The target, a MazF-family toxin from a Bacillota toxin-antitoxin system: MEVKRLYEMVDEDQKEGALGEKAYWKDLWKCYIEEKSMDYAALSVKEAIPRLVSEQNLRERRHAGSCGELGVDIRVGDICYIDFGEAYIAEIGYQHFGLIITIFHNKAFVVPMSGNHAAYLQAYSKENPKGKRHLMRLGKIKGMNKESVLFINDAKWINTARIIDVKAHLRRDSELFCEIKDRVKNCLD

The starting design, a 91-residue minibinder: GEEEKEAARQAALQFAQLVIADIKEAIAEYGPDQDAKFIEDMEKLIAQASALEDQARNMTGGQEESNKIQGKLLKILLDKEDVLPLTPDDL

Predicted structure:
């Protein structure tokens, strides 16, 4: 259904109350289900499952103000498993690891990570000095099964309720964490 | 429009106020156990955040100006983490 049609179906004095009680509910939902079904049927299993997992995570966690309300404790320097949700092309989305750069109230500033081998090959490191500098190889980290790449230019604020669990930790005073933090700071200029 | 500019101004202003409050809370929590250098460093960060608060209060630009102010405030938060004492949980 086109966005303009969605706005035209809902006028200002009908915004209160449950959507399922509105006169247009059945037509809206029929159209939505048909479009959603076609979209998902065309996805590979590899693409579809992360989307379904994200929808379930949102359903379970949408009312939590922070990860602490969900029994998850985090620290600066933690590498966490995070549901980033829906993403467009060239965005890190759905379930990925991320490094906690700072925590502020119920939000964290996070650098997303990926084990994507193509991104790993293109990433900057001492062993690949001509690599892309907005991609940084982490190498092997205790507690992680695979080498990962940080997407420095995708660093973002998230509600900590998106954080599922803690997998590893970089000491706040380590050379590696300090280098990552400096790269993040340079992107803020 | 004007509504969008006011929302952008409020976002930057509120973030600045929260950053200042956060640094003051850190001084209250850790200050009794730290030396004069800690207090001096934290007060410098408050001065920087207060200057950004004034810029946000008086801004006439839109989302682009607000984003620049908020980026600088985030940088102050990252600098604050460098001044904070290490705890067992950080190690």
């Amino acid at each position: 259904m086109e966005v303009k049609r969605l706005y035209e179906m809902v006028d200002e004095d009908q915004k209160e109350g449950a959507l399922g009680e509105k006169a247009y509910w059945k037509d809206l939902w029929k159209c939505y289900i048909e479009e959603k079904s076609m979209d998902y049927a065309a996805l590979s299993v590899k693409e579809a499952i992360p989307r379904l997992v994200s929808e379930q995570n949102l359903r379970e966690r949408r009312h939590a103000g922070s990860c602490g309300e969900l029994g998850v404790d985090i620290r600066v320097g933690d590498i966490c498993y995070i549901d980033f949700g829906e993403a467009y092309i060239a965005e890190i989305g759905y379930q990925h690891f991320g490094l906690i750069i700072t925590i502020f109230h119920n939000k964290a500033f996070v650098v997303p990570m990926s084990g994507n081998h193509a991104a790993y090959l293109q990433a900057y490191s001492k062993e690949n000095p001509k690599g892309k500098r907005h991609l940084m190889r982490l190498g092997k980290i205790k507690g992680m099964n695979k080498e990962s790449v940080l997407f420095i230019n995708d660093a973002k604020w998230i509600n900590t309720a998106r954080i599922i669990d803690v997998k590893a930790h970089l000491r706040r005073d380590s050379e590696l964490f300090c280098e990552i933090k400096d790269r993040v700071k340079n992107c803020l200029d | 429009g004007e509504e969008e500019k006011e929302a952008a101004r409020q976002a930057a202003l509120q973030f600045a106020q929260l950053v200042i409050a956060d640094i003051k809370e850190a001084i209250a929590e850790y200050g009794p156990d730290q030396d004069a250098k800690f207090i001096e460093d934290m007060e410098k960060l408050i001065a920087q955040a207060s200057a950004l608060e004034d810029q946000a209060r008086n801004m006439t630009g839109g989302q682009e100006e607000s984003n620049k102010i908020q980026g600088k405030l985030l940088k102050i938060l990252l600098d604050k983490e460098d001044v904070l004492p290490l705890t067992p949980d950080d190690l």

The site centered on target strands bearing T102, F104, F109 and W157, bordered by helical K181 and K185 and by loops containing R75, R172, L188 and D189. The binder laid helix 1 against F104, ran helix 3 across the strands and lysines, and extended its tail toward R172 and R75. All structures and outcomes described here were computed rather than measured, with effects on binding inferred from models of the complex.

The first step, L74W, enlarged a helix 3 leucine that rested against target F109, W157 and L188. The variant was predicted to bind far worse and could not be placed reliably on the target. The indole was probably too bulky for the space the leucine filled, and the starting sequence remained the working design.

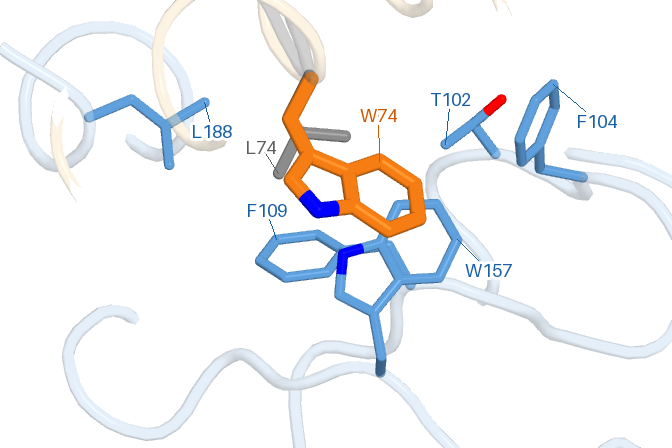
L74W laid onto the earlier pose near target F109, W157 and L188, with the old side chain gray, the new one orange and target residues blue. Only one of the repeated predictions is pictured each time, with dashes for its possible hydrogen bonds; the text goes by what most predictions agree on, which may be fewer bonds.

D22V replaced a helix 1 aspartate lying against target F104. The modelled interaction got much weaker, and no dependable arrangement of the complex emerged. Despite its aromatic neighbor, this position may need a polar group, or the branched valine may have suited the helix poorly.

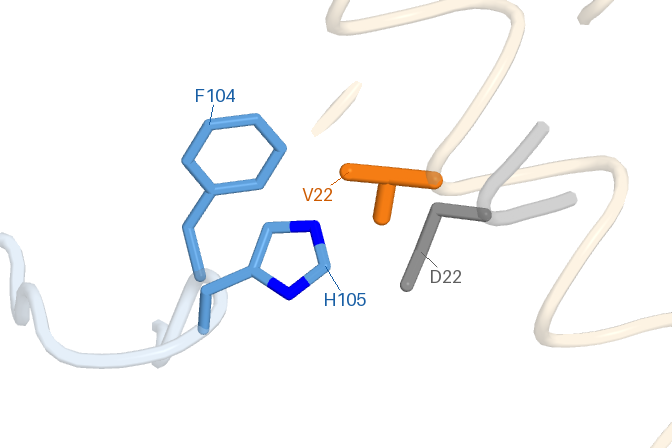
D22V beside target F104 and H105.

In helix 3, D82Y exchanged an aspartate that formed salt bridges with target K181 and K185. The mutation was computed to be highly unfavorable, leaving the binder's placement uncertain. A large neutral ring was presumably a poor substitute for a carboxylate facing positive charges.

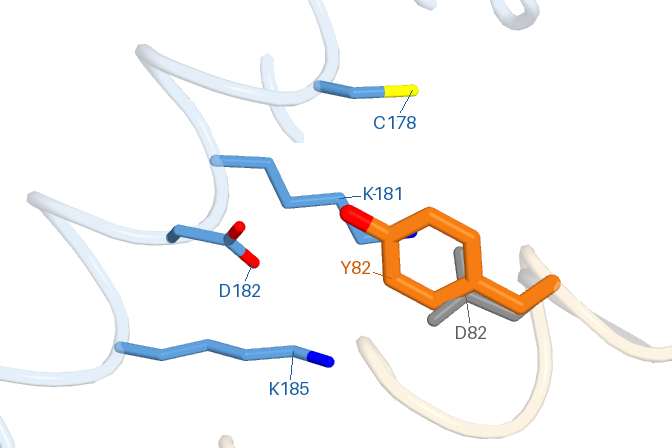
D82Y laid onto the earlier pose, with target C178, K181, D182 and K185.

D90I altered a tail aspartate that paired with target R172 and made a backbone hydrogen bond to target H169. This was predicted to weaken binding. The isoleucine kept no lasting contact with the target, suggesting that the charge pair had helped tether the tail.

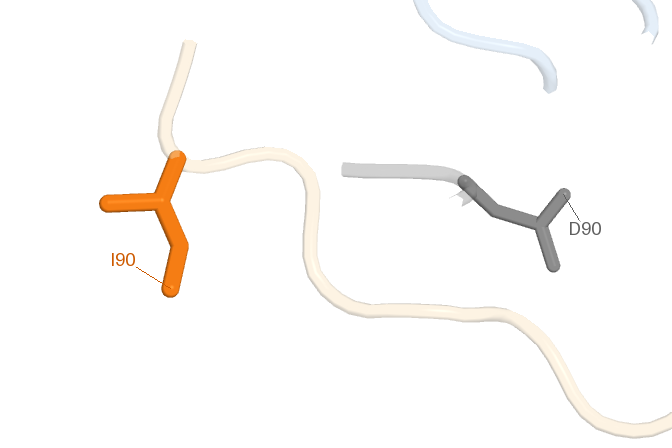
D90I, with the old binder laid onto the new pose.

The next step, V19L, lengthened a helix 1 side chain touching target F104. The modelled interaction got stronger, and L19 entered the working design. The leucine still met F104, but its neighbors adjusted: binder F15 reached target W157, binder L18 reached target H105, and binder D22 traded its F104 contact for a hydrogen bond to H105. Leucine reaches farther than valine and favors helices more, so it may have seated this whole face better.

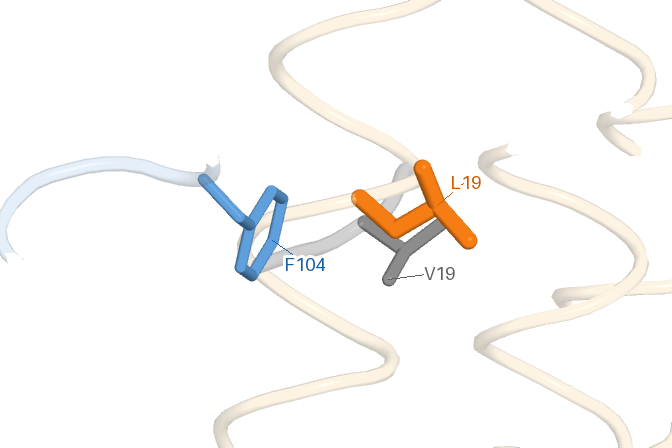
V19L beside target F104.

D82E lengthened the acid paired with target K181 and K185. Predicted binding was essentially unchanged, and D82 stayed. The glutamate preserved those salt bridges, although it approached the like charge of target D182, and binder E81 lost a salt bridge to K181. Set beside the tyrosine result, this suggested that charge mattered more here than exact length.

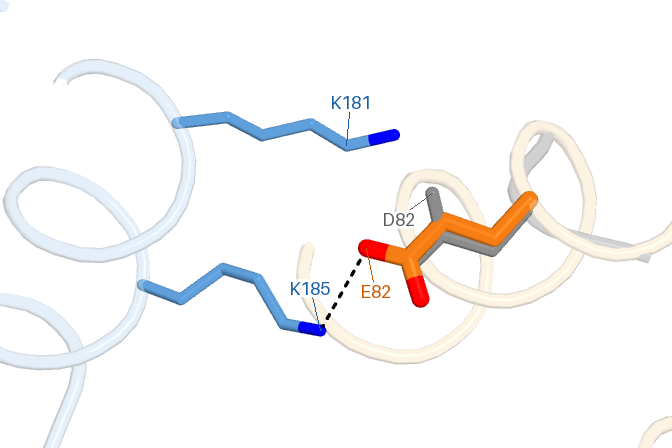
D82E with target K181 and K185.

F15M removed a helix 1 ring that contacted target F104 and W157. The variant was predicted to bind about as well and was not carried forward. Methionine retained only the F104 contact, where its flexible hydrophobic chain apparently served adequately.

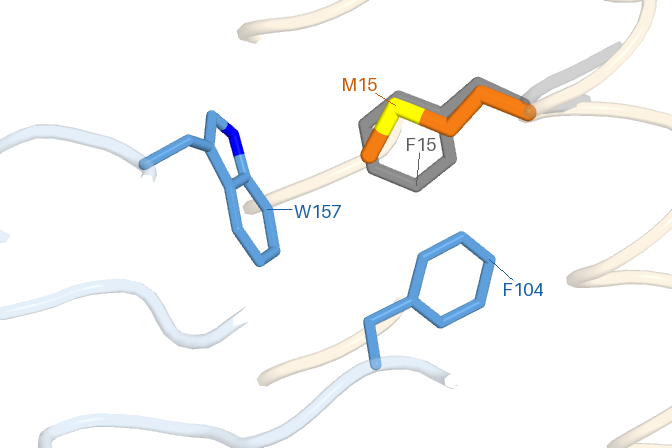
F15M with target F104 and W157.

L77Y changed a helix 3 leucine nestled among target T102, F104 and W157. Binding was predicted to weaken sharply, and the model no longer settled on a convincing complex. The longer, rigid side chain probably crowded this patch or buried its hydroxyl without a partner.

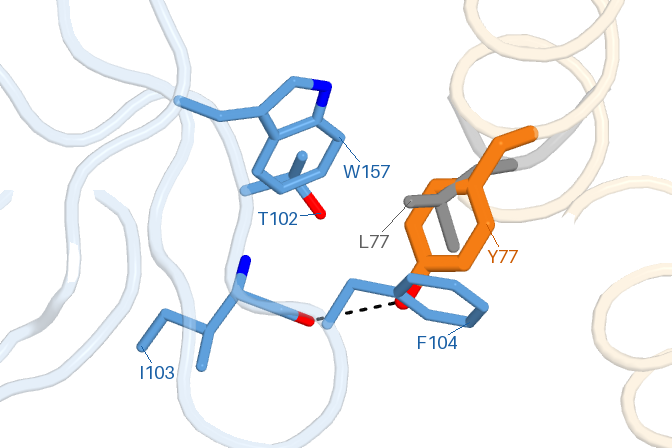
L77Y among target T102, I103, F104 and W157.

A36P put proline into helix 2, where the alanine had no persistent contact with the target. The mutation was computed to be roughly neutral and was not kept. Proline did not engage the target either, which likely explained the indifference.

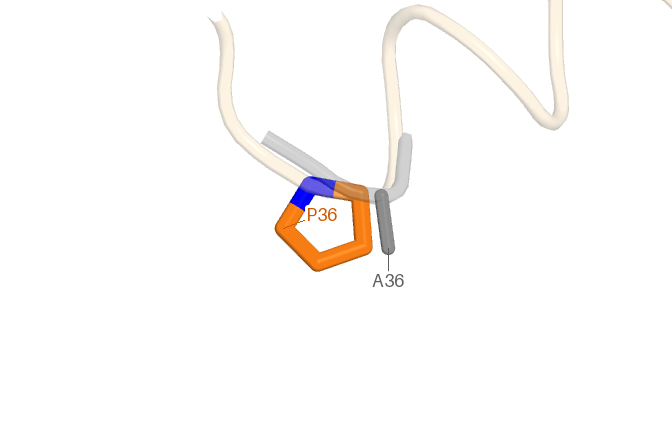
A36P in the binder.

L78E introduced a charge at a helix 3 leucine that lay against target T102, K181 and K185, with a backbone hydrogen bond to K181. The modelled interaction became far weaker, with no trustworthy docking. Nearby lysines can make an acid look attractive, but their long stems are hydrocarbon. The leucine probably covered those stems, where a carboxylate would be costly to bury.

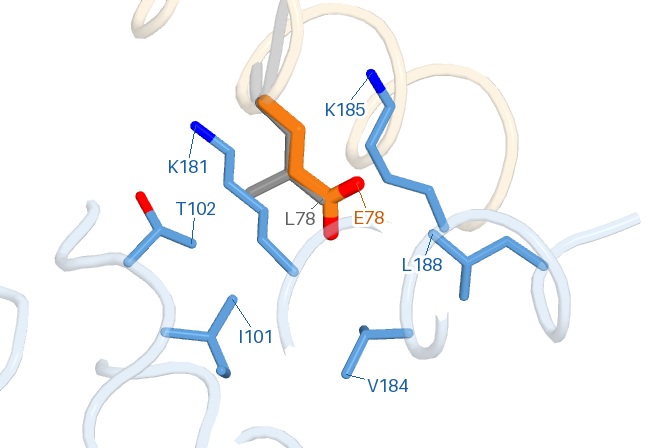
L78E laid onto the earlier pose near target T102, K181, V184 and K185.

A12P substituted a helix 1 alanine that made no regular contact with the target. Predicted binding stayed about level, and the alanine was retained. The proline also stayed off the interface. Because proline usually disrupts helices, this result said little about whether the fold would remain as stable.

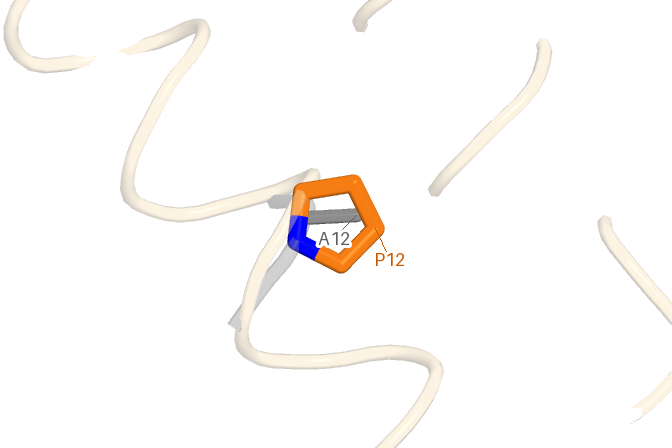
A12P in the binder.

D79Q neutralized a helix 3 aspartate that formed a salt bridge with target K185. The modelled interaction held roughly steady, leaving the working design unchanged. Glutamine found no consistent partner, so the bridge seemed dispensable, perhaps because binder D82 still supplied negative charge nearby.

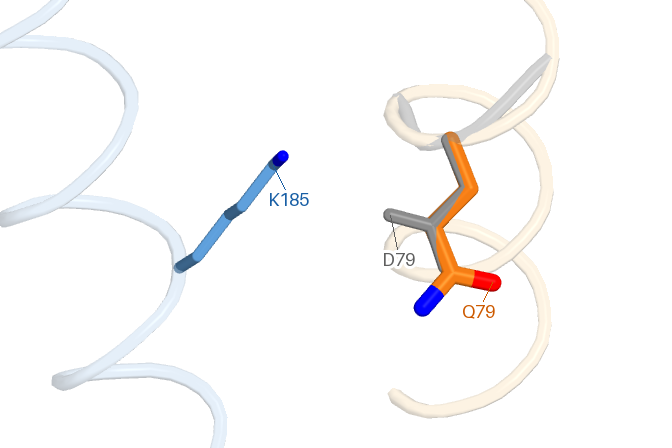
D79Q beside target K185.

F15L placed leucine where the phenylalanine spanned target F104 and W157. This variant was predicted to bind worse. Leucine touched only F104, but so had the tolerated methionine, so the contacts alone did not explain the difference. A shorter, branched side chain may have filled the space less well.

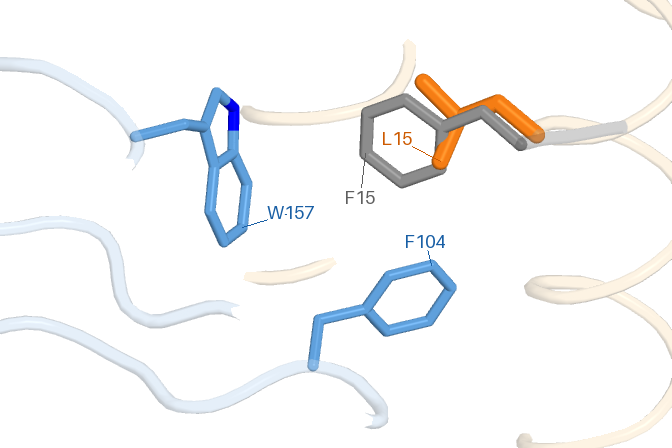
F15L with target F104 and W157.

E81K reversed the charge of a helix 3 glutamate that hydrogen-bonded to target T102 and paired with target K181. The reversal was computed to be strongly unfavorable. The lysine was left with just a backbone hydrogen bond to target R172, while binder D90 lost its main-chain hydrogen bond to that arginine. Losing the glutamate's partners and adding positive charge to a basic region probably both contributed.

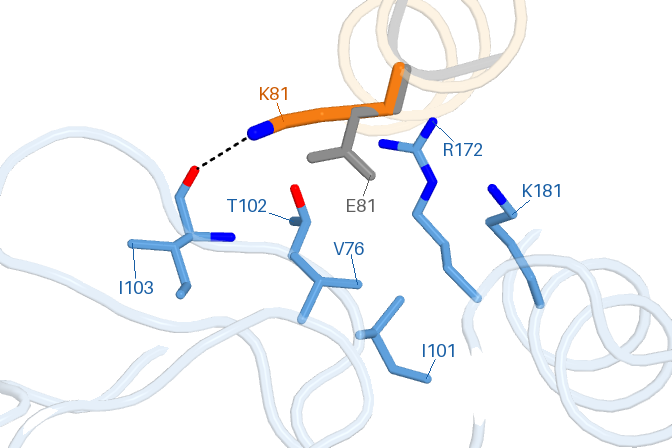
E81K near target I101, T102, R172 and K181.

D89R reversed the charge of a tail aspartate that made a backbone hydrogen bond to target R75. It was predicted to strengthen binding, and R89 joined L19 in the working design. The arginine kept that bond, lay along R75, formed a salt bridge with target D73 and hydrogen-bonded to the backbone of target I74. Its length and charge apparently gave it partners that aspartate could not use.

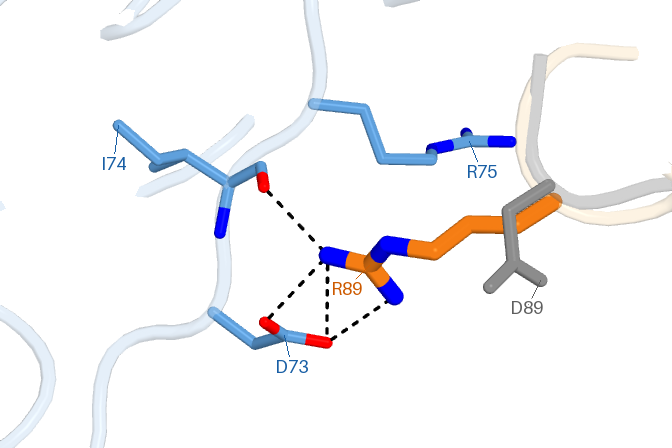
D89R with target D73, I74 and R75.

F15L was then tried with R89 present, again replacing the ring against target F104 and W157. The modelled interaction got weaker, so F15 stayed. Leucine again missed W157, and this time binder E81 also lost its packing against target T102. The repeat suggested a poor local fit that the altered tail did not offset.

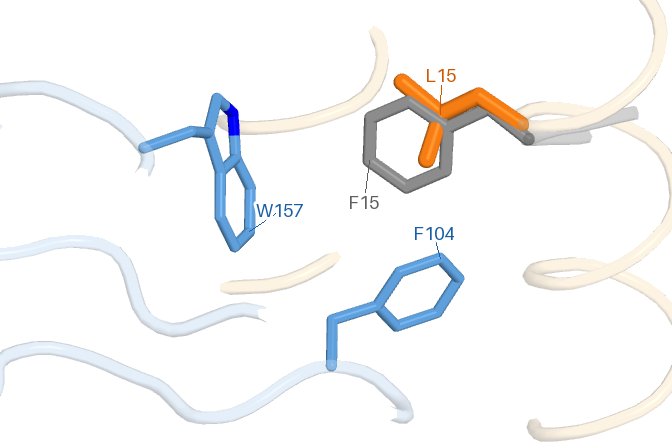
F15L shown beside target F104 and W157.

G71I added a side chain at a helix 3 glycine that only grazed target L188. The variant was predicted to bind better and became the working design. Isoleucine made similarly marginal contact with L188, so the contacts offered no clear explanation. Replacing a flexible glycine may have steadied the helix carrying binder L74, L77 and L78.

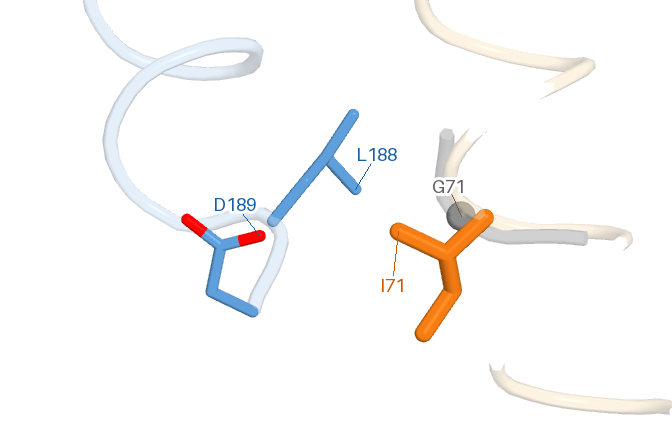
G71I near target L188 and D189.

The best design overall, V19L+D89R+G71I, was predicted to bind far better than the start, with a confidently modelled interface. Its sequence was: GEEEKEAARQAALQFAQLLIADIKEAIAEYGPDQDAKFIEDMEKLIAQASALEDQARNMTGGQEESNKIQIKLLKILLDKEDVLPLTPRDL

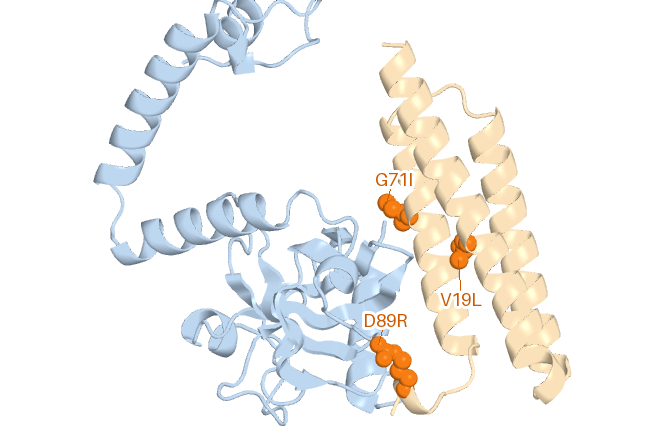
The final complex, with the target pale blue, the binder pale orange and the side chains changed by V19L+D89R+G71I as orange spheres.

The predictions favored a closely fitted hydrophobic center with charged partners around it. On binder helix 3, that meant leucines at 74, 77 and 78, avoiding large aromatics at the first two and an acid at the third, and isoleucine over glycine at 71. On helix 1, facing target F104, H105 and W157, they favored phenylalanine or methionine over leucine at 15, leucine over valine at 19, and aspartate over valine at 22.

Near target K181, K185 and R172, the models preferred acids at binder positions 81, 82 and 90, accepting either length at 82, whereas lysine at 81, tyrosine at 82 and isoleucine at 90 were choices to avoid. The acid at 79 appeared optional, and positions 12 and 36 had little influence on predicted binding. At binder position 89 the preferred charge switched, with the predictions favoring an arginine able to reach target D73 and the backbone beside it.